A glutamate on one strand of the target sits amid the site examined here, with an isoleucine and tyrosines close by. The target is an SH3 domain-containing protein from Ascaridoidea, possibly just one domain of it, and the binder is a nanobody. Every structure and binding outcome here is a computational prediction, with no experimental measurement behind it.

Target sequence: MMTSSENNTSNAEHEIRNDDKTKQICRVLYDFNANADDEITIKAGDCVIIEGRINDDWLYGYTISDKSKTGRFPTTYVTQ

Starting nanobody: EVQLVESGGGLVQAGGSLRLSCVASGITSGLYHMAWYRQPPGNERDWVATIPGKRIIYADSVKGRFTVSRDNAKNTLYLQMNSLEPEDTATYYCWDRDREIWGQGTLVTVSS

The two are predicted to dock like this:
Amino acid sequence: MMTSSENNTSNAEHEIRNDDKTKQICRVLYDFNANADDEITIKAGDCVIIEGRINDDWLYGYTISDKSKTGRFPTTYVTQ
Amino acid sequence: EVQLVESGGGLVQAGGSLRLSCVASGITSGLYHMAWYRQPPGNERDWVATIPGKRIIYADSVKGRFTVSRDNAKNTLYLQMNSLEPEDTATYYCWDRDREIWGQGTLVTVSS
């Protein structure tokens, strides 16, 4: 049951897959410096949260350390 | 307290259009980091688009067909869906990243 609370309890939406509160966390493998307004700089050793895949080459997400650093970065620069 | 309610889903023929709304209630500050996701029948929830910052970013599969917009006066996020295809059939959810809450979803069915 989806209630008005913050808790994600099953109800009429029981059969939907619910992985929504846990986003994929990936480790940054290589430094990437932002080159456009929609890119973010990420540093090797940091972790990022993946919001989605734009295409085969680009992911969209944000750094765990600073959620304001939100944007796209290369797929191959993070572990998946 | 804070709730997100999606609406505007329904049955539409391929090539058609729909406009989804996500209304936030119980908000004392505006909407900021918001996203649309969709869950096709029997599949995992997929990211569609995210709005914050300087640009709206879309998954390539919907780019050029879907447009996200926001009406700050109404605390409402919109998803305009054009040139709909059968593979767009899914339950569509809005997501508030800062509050970590999902809406209940609105079903879109695209038939040929």

Residues are numbered sequentially along each chain, not by an antibody scheme. In the starting model, that glutamate, the target's Glu51, forms a salt bridge with the binder's Arg97 and hydrogen bonds with its Thr50 and Tyr37. The binder's Trp47 lies across the target's strand from Glu51 to Ile54, and the binder's Asp60 hydrogen bonds to the target's Ile54 and Asn55. Each mutant carries one swap in the binder and is compared with the parent, the best design up to that point.

## Mutant 1: Ile57Val

The binder's Ile57, in CDR2, rests against the target's Asp38, Ile54 and Tyr60. With valine there, predicted affinity rises, and this mutant becomes the parent. Val57 keeps the hydrophobic contacts with Ile54 and Tyr60 but leaves Asp38, which pairs with the binder's Arg55 in a shifted pose. The shorter side chain may cover the nonpolar patch while giving the acid more room.

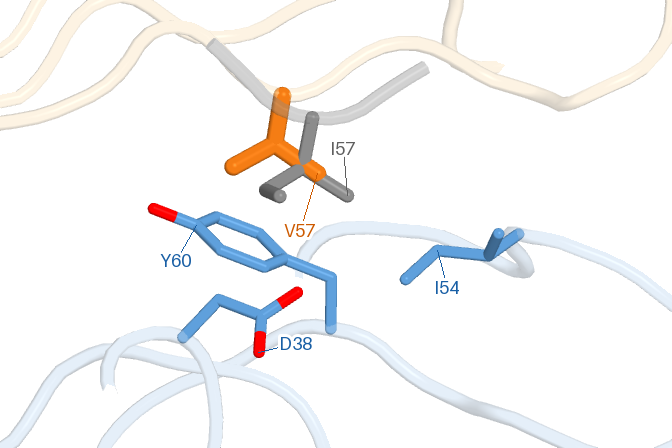
Ile57Val with the target's Asp38, Ile54 and Tyr60, showing the old side chain in gray, the new one in orange and target residues in blue. The close-ups each come from a single predicted structure, whose polar contacts are dashed; some don't hold up in repeat predictions, and the text doesn't count them.

## Mutant 2: Arg55Leu

Arg55, in CDR2, forms salt bridges with the target's Asp37 and Asp38. Leucine leaves predicted affinity about level, and the parent stays. The pose moves and Leu55 lies against Asp37. The salt bridges apparently add little net benefit, as is common for charge pairs exposed to water.

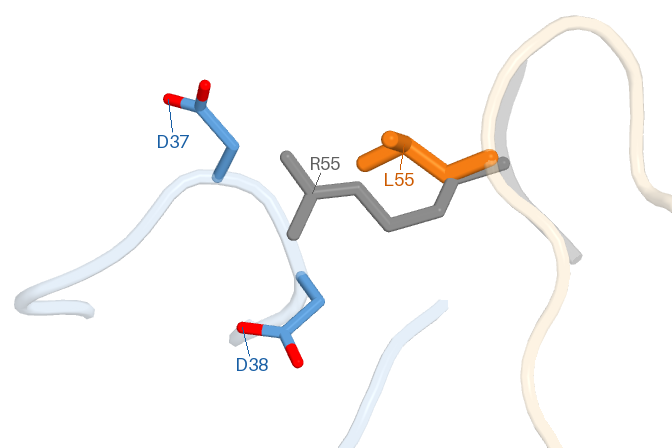
Arg55Leu beside the target's Asp37 and Asp38.

## Mutant 3: Val57Ser

Serine replaces the valine that sits against the target's Ile54 and Tyr60. This mutant comes out far behind in the prediction. It has no reliable pose from which to read contacts, but a small polar side chain probably covers the hydrophobic patch poorly.

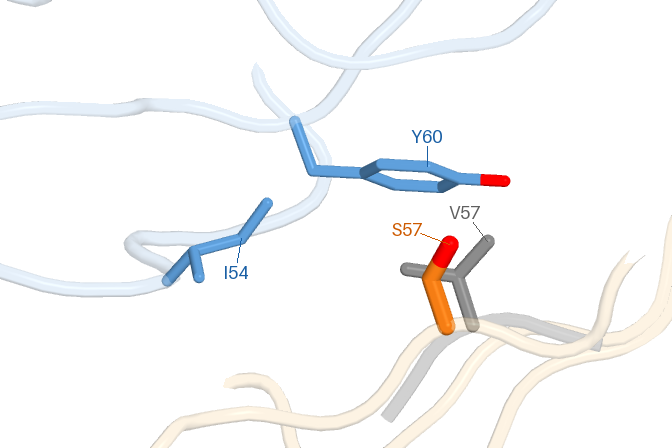
Val57Ser with the target's Ile54 and Tyr60.

## Mutant 4: Ile101Phe

Ile101, in CDR3, makes no lasting contact with the target. Predicted affinity falls with phenylalanine. The ring finds no steady partner either, and the pose shifts. The contacts do not explain the loss.

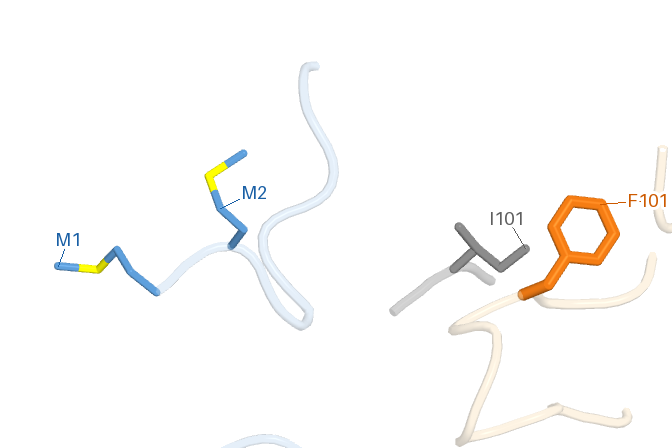
Ile101Phe with the target's Met1 and Met2.

## Mutant 5: Arg55Lys

Lysine takes over from the arginine paired with the target's Asp37 and Asp38. The prediction is essentially unchanged, so the parent is kept. In an adjusted pose, Lys55 bridges to Asp37 and leans on Asp38. Together with the leucine result, this suggests that the position has no special need for arginine.

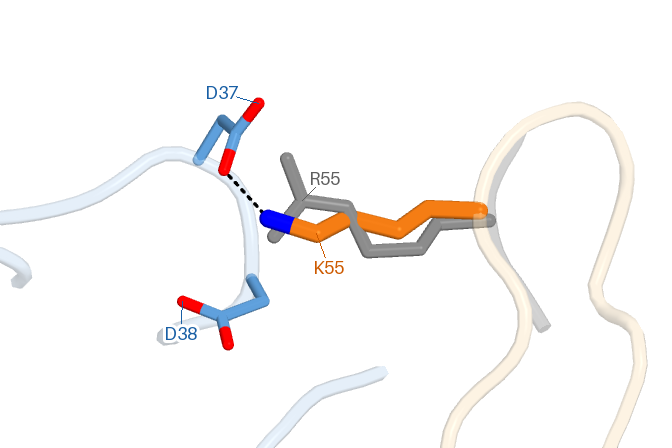
Arg55Lys next to the target's Asp37 and Asp38.

## Mutant 6: Thr50His

Thr50, in CDR2, hydrogen bonds to the target's Glu51 and touches its Tyr60. Histidine brings a steep fall in predicted affinity. The model cannot place the binder with confidence. An imidazole ring can also form hydrogen bonds, but it may be too bulky for the space where threonine's short hydroxyl reaches the glutamate.

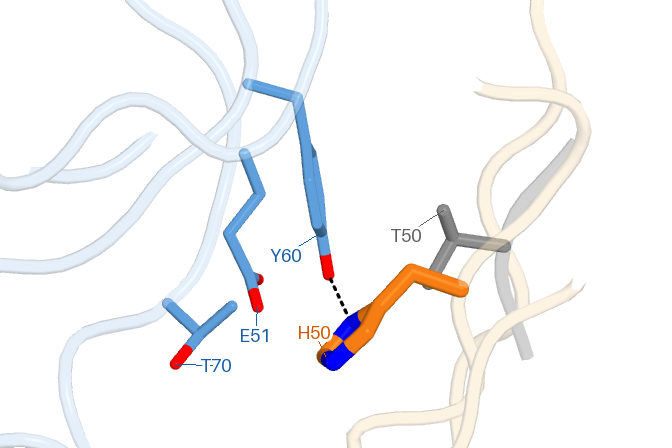
Thr50His among the target's Glu51, Tyr60 and Thr70.

## Mutant 7: Ile101Met

Methionine goes in for Ile101, which has no steady partner on the target. The mutant comes out roughly even with the parent in the prediction and is not kept. Met101 also makes no stable contact. As the pose shifts, the binder's Arg45 meets the target's Thr22, while its Arg55 loses the salt bridge to the target's Asp38. A flexible chain may be easier to accommodate here than a rigid ring.

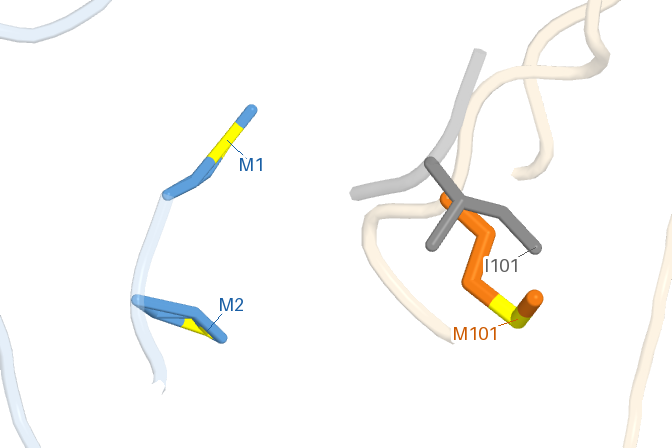
Ile101Met with the target's Met1 and Met2.

## Mutant 8: Arg97Asp

Arg97, in CDR3, pairs with the target's Glu51, lies on its Tyr62, and hydrogen bonds to its Thr70 and the backbone of its Lys67. With aspartate, predicted affinity drops sharply. No dependable pose emerges. The short acid probably cannot replace those bonds and may also repel Glu51.

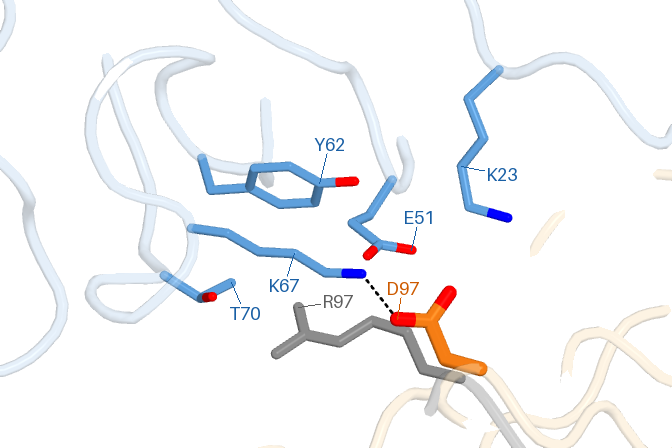
Arg97Asp with the target's Lys23, Glu51, Tyr62, Lys67 and Thr70.

## Mutant 9: Arg97Asn

Neutral asparagine now replaces the arginine that links the target's Glu51, Tyr62, Lys67 and Thr70. It comes out behind in the prediction. The binder shifts, and Asn97 only grazes Glu51 and Tyr62. Even without a repelling charge, a short polar side chain seems unable to span this site.

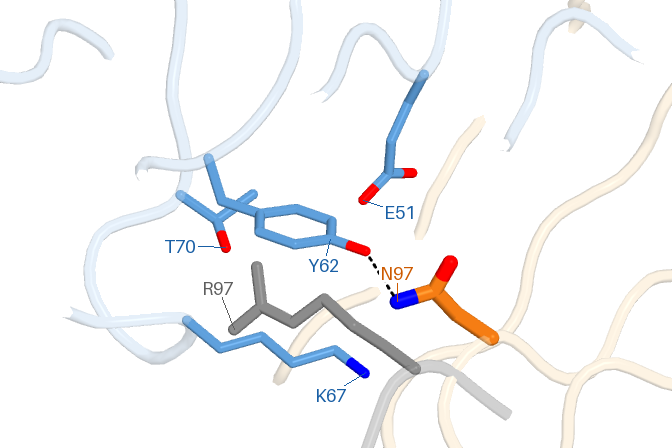
Arg97Asn facing the target's Glu51, Tyr62, Lys67 and Thr70.

## Mutant 10: Tyr58Phe

Tyr58, in CDR2, just brushes the target's Ile54. Removing its hydroxyl makes predicted affinity fall. Phe58 has the same faint contact, but the pose changes and the binder's Arg55 loses touch with the target's Asp38. Since leucine was tolerated at position 55, that loss is a weak explanation, and the cause remains unclear.

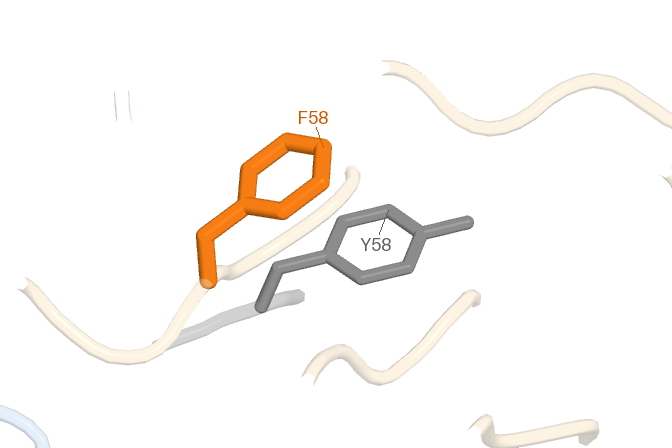
Tyr58Phe, with no target residue close enough to be drawn.

## Mutant 11: Arg97Lys

This swap keeps the positive charge with which Arg97 meets the target's Glu51, alongside its Tyr62, Lys67 and Thr70. The mutant lands well behind the parent in the prediction, and its pose is uncertain. Charge alone appears insufficient. Arginine's flat guanidinium can donate hydrogen bonds across a broad front while lying against a ring, which lysine's single amine does less well.

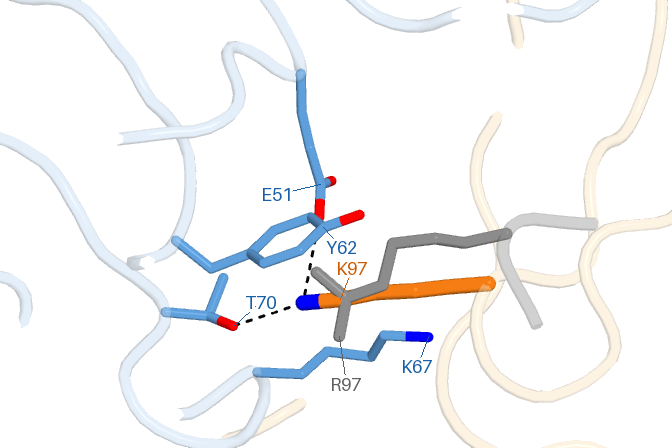
Arg97Lys with the target's Glu51, Tyr62, Lys67 and Thr70.

## Mutant 12: Glu100Lys

In the parent, Glu100 of CDR3 forms a salt bridge with the target's Lys23. Predicted affinity falls when its charge is reversed. Lys100 ends up near the target's Lys67, and the pose moves. The binder's Thr50 loses its hydrogen bond to the target's Glu51, and its Arg55 loses some contact with the target's Asp37 and Asp38. Trading attraction for repulsion plausibly unsettles the wider interface.

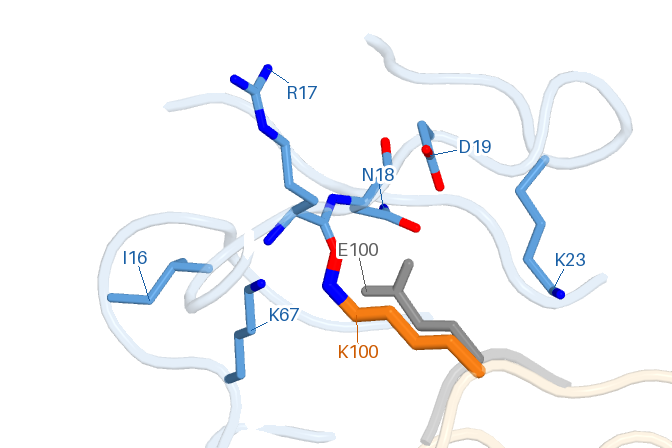
Glu100Lys with target residues including Asp19, Lys23 and Lys67.

## Mutant 13: Val57Asp

Aspartate replaces the valine covering the target's Ile54 and Tyr60. The prediction puts this mutant behind. Asp57 touches Tyr60 and hydrogen bonds to it, but leaves Ile54. In the altered pose, the binder's Pro52 reaches the target's Thr70, and its Arg55 trades salt bridges for hydrogen bonds to the target's backbone. The backbone bond between the binder's Asp60 and the target's Ile54 also disappears. As with serine, a polar group seems a poor substitute for hydrophobic cover, though the new bonds may soften the loss.

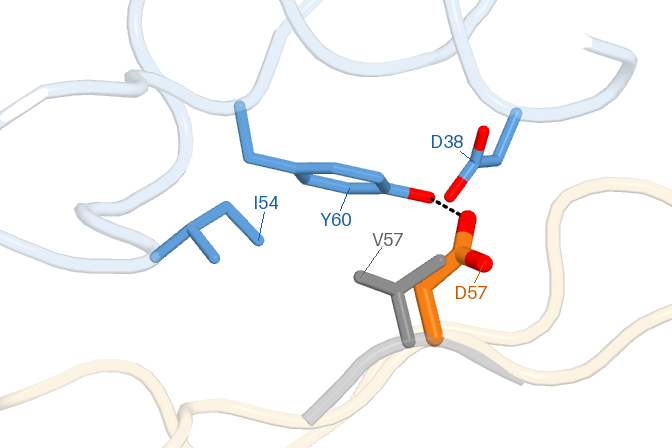
Val57Asp with the target's Asp38, Ile54 and Tyr60.

## Mutant 14: Arg97Gln

Glutamine, longer than asparagine, stands in for the arginine that bonds to the target's Glu51, Lys67 and Thr70 and rests on its Tyr62. The fall in predicted affinity is large, and no pose can be trusted. The amide probably lacks the reach, charge and bonding pattern that arginine combines. Why asparagine costs less is not evident.

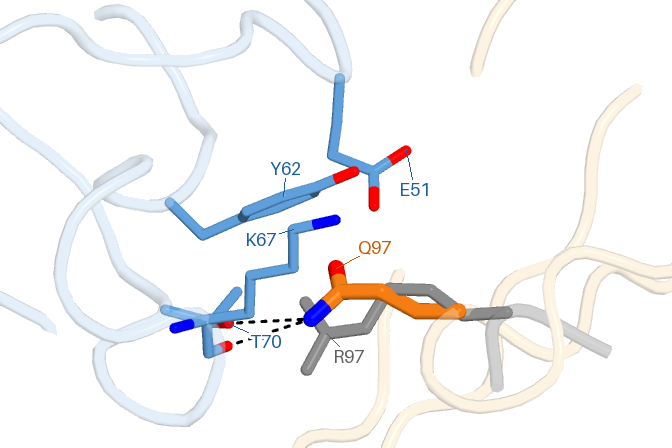
Arg97Gln near the target's Glu51, Tyr62, Lys67 and Thr70.

## Mutant 15: Lys54Gly

The binder's Lys54, in CDR2, touched the target's Asp37 in the starting design but has no steady contact in the parent. Glycine comes out ahead in the prediction and is carried forward with Val57. Gly54 makes no lasting contact itself, but the pose shifts and the binder's His33, in CDR1, settles against the target's Glu51. Glycine's backbone freedom may let the CDR2 turn adopt a shape that seats the binder better.

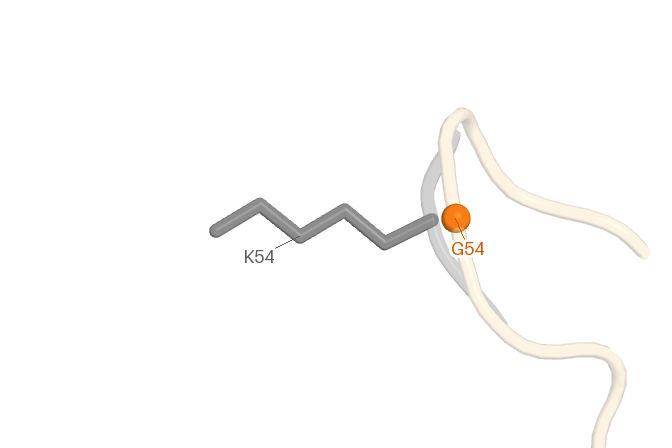
Lys54Gly, with no target residue near enough to be shown.

## Mutant 16: Arg55Asp

In the new parent, Arg55 still pairs with the target's Asp37 and Asp38. Aspartate sends predicted affinity steeply down. Asp55 holds no steady contact, the pose changes, and the binder's His33 loses both its packing and its hydrogen bond with the target's Glu51. Leucine and lysine were tolerated in the earlier parent, so repulsion from the acidic pair is a likelier cause than the missing salt bridges.

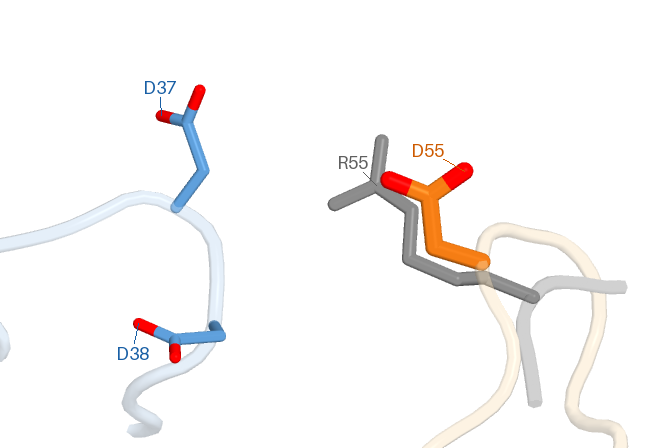
Arg55Asp opposite the target's Asp37 and Asp38.

## Mutant 17: Ile56Pro

Ile56, in CDR2, has no consistent contact with the target. Predicted affinity rises with proline, which joins Gly54 and Val57 in the parent. Pro56 makes no steady contact either, and the binder's Arg55 gives up its salt bridge with the target's Asp38. The contacts do not account for the gain. Proline may stiffen the loop in a shape suited to binding.

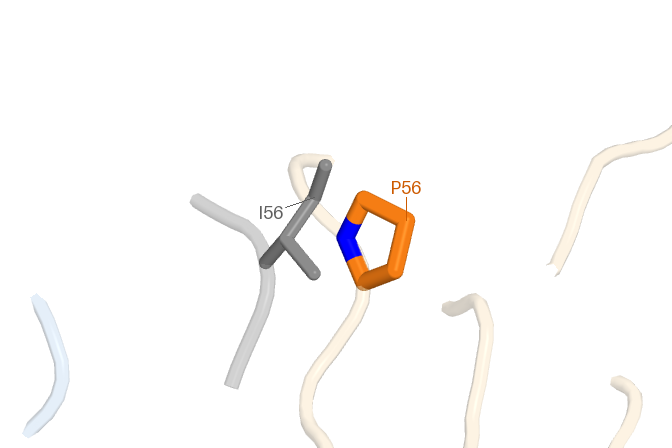
Ile56Pro, with no target residue within drawing range.

## Mutant 18: Arg97Pro

In this parent, Arg97 keeps its bonds to the target's Glu51, Lys67 and Thr70 and lies against its Tyr62 and Lys67. Proline leaves the mutant far behind in the prediction, without a credible pose. It cannot donate hydrogen bonds and may also distort CDR3. Like the other replacements here, it probably cannot reproduce arginine's network.

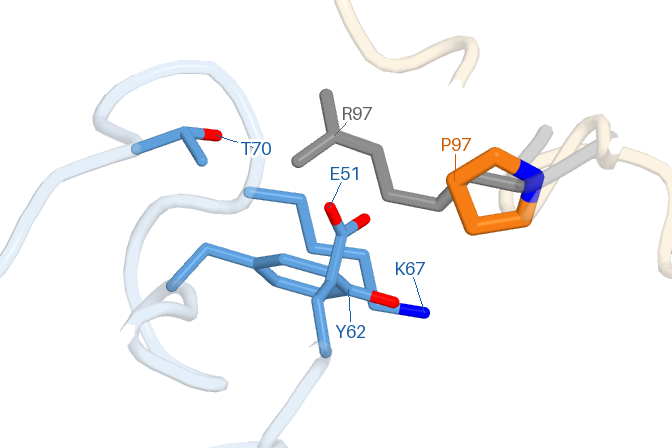
Arg97Pro with the target's Glu51, Tyr62, Lys67 and Thr70.

## Mutant 19: Tyr58Glu

Glutamate replaces the tyrosine that lightly touches the target's Ile54. Predicted affinity falls, and the parent stands. Glu58 still only skims Ile54, while the binder's Glu44 gains a contact with the target's Lys21. Neither observation explains the result. Since phenylalanine also lost ground, tyrosine may help support the binder's own structure.

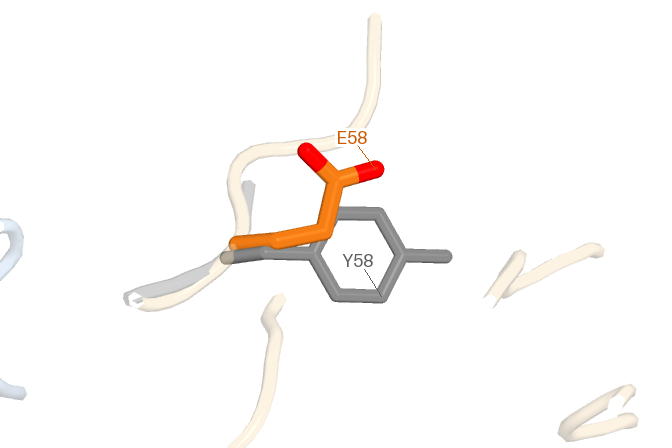
Tyr58Glu, with no target residue close enough to appear.

## What the target wants

The best design is Lys54Gly + Ile56Pro + Ile57Val. It comes out far ahead of the starting nanobody in the prediction, and its interface is modelled with confidence.

Final nanobody: EVQLVESGGGLVQAGGSLRLSCVASGITSGLYHMAWYRQPPGNERDWVATIPGGRPVYADSVKGRFTVSRDNAKNTLYLQMNSLEPEDTATYYCWDRDREIWGQGTLVTVSS

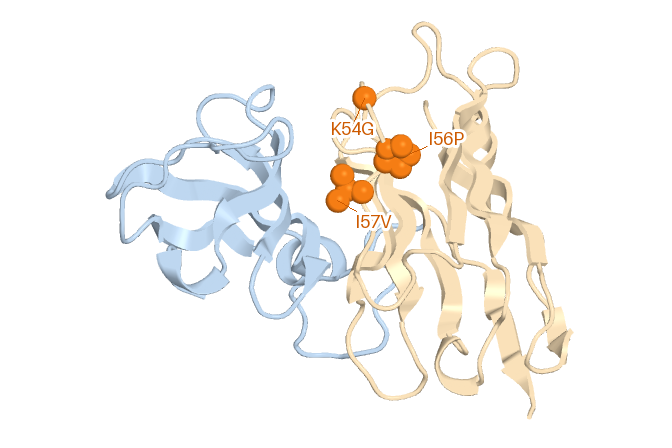
The whole final complex, with the target in pale blue, the binder in pale orange and the side chains that differ from the start as orange spheres.

The predictions favor a binder that surrounds the target's Glu51 with polar partners. Arginine at binder position 97 supplies the salt bridge while also engaging the target's Tyr62, Lys67 and Thr70, and no tested substitute matches it. The binder's Thr50 and His33 hydrogen bond to the same glutamate, and its Tyr37 bonds to that residue's backbone.

The target's Ile54 and Tyr60 favor hydrophobic cover, supplied by the binder's Trp47 and a compact valine at position 57. The binder's Asp60 holds the strand at the target's Ile54 and Asn55. His33, Tyr37, Trp47 and Asp60 of the binder were never swapped, so their roles rest on the modelled contacts alone.

In CDR2, the predictions also favor glycine at 54 and proline at 56, probably for loop shape, and the original tyrosine at 58. Binder position 55 tolerates arginine, lysine or leucine, but an acid facing the target's Asp37 and Asp38 is best avoided. The predictions likewise weigh against serine or aspartate at binder position 57, histidine at 50, lysine at 100 and phenylalanine at 101.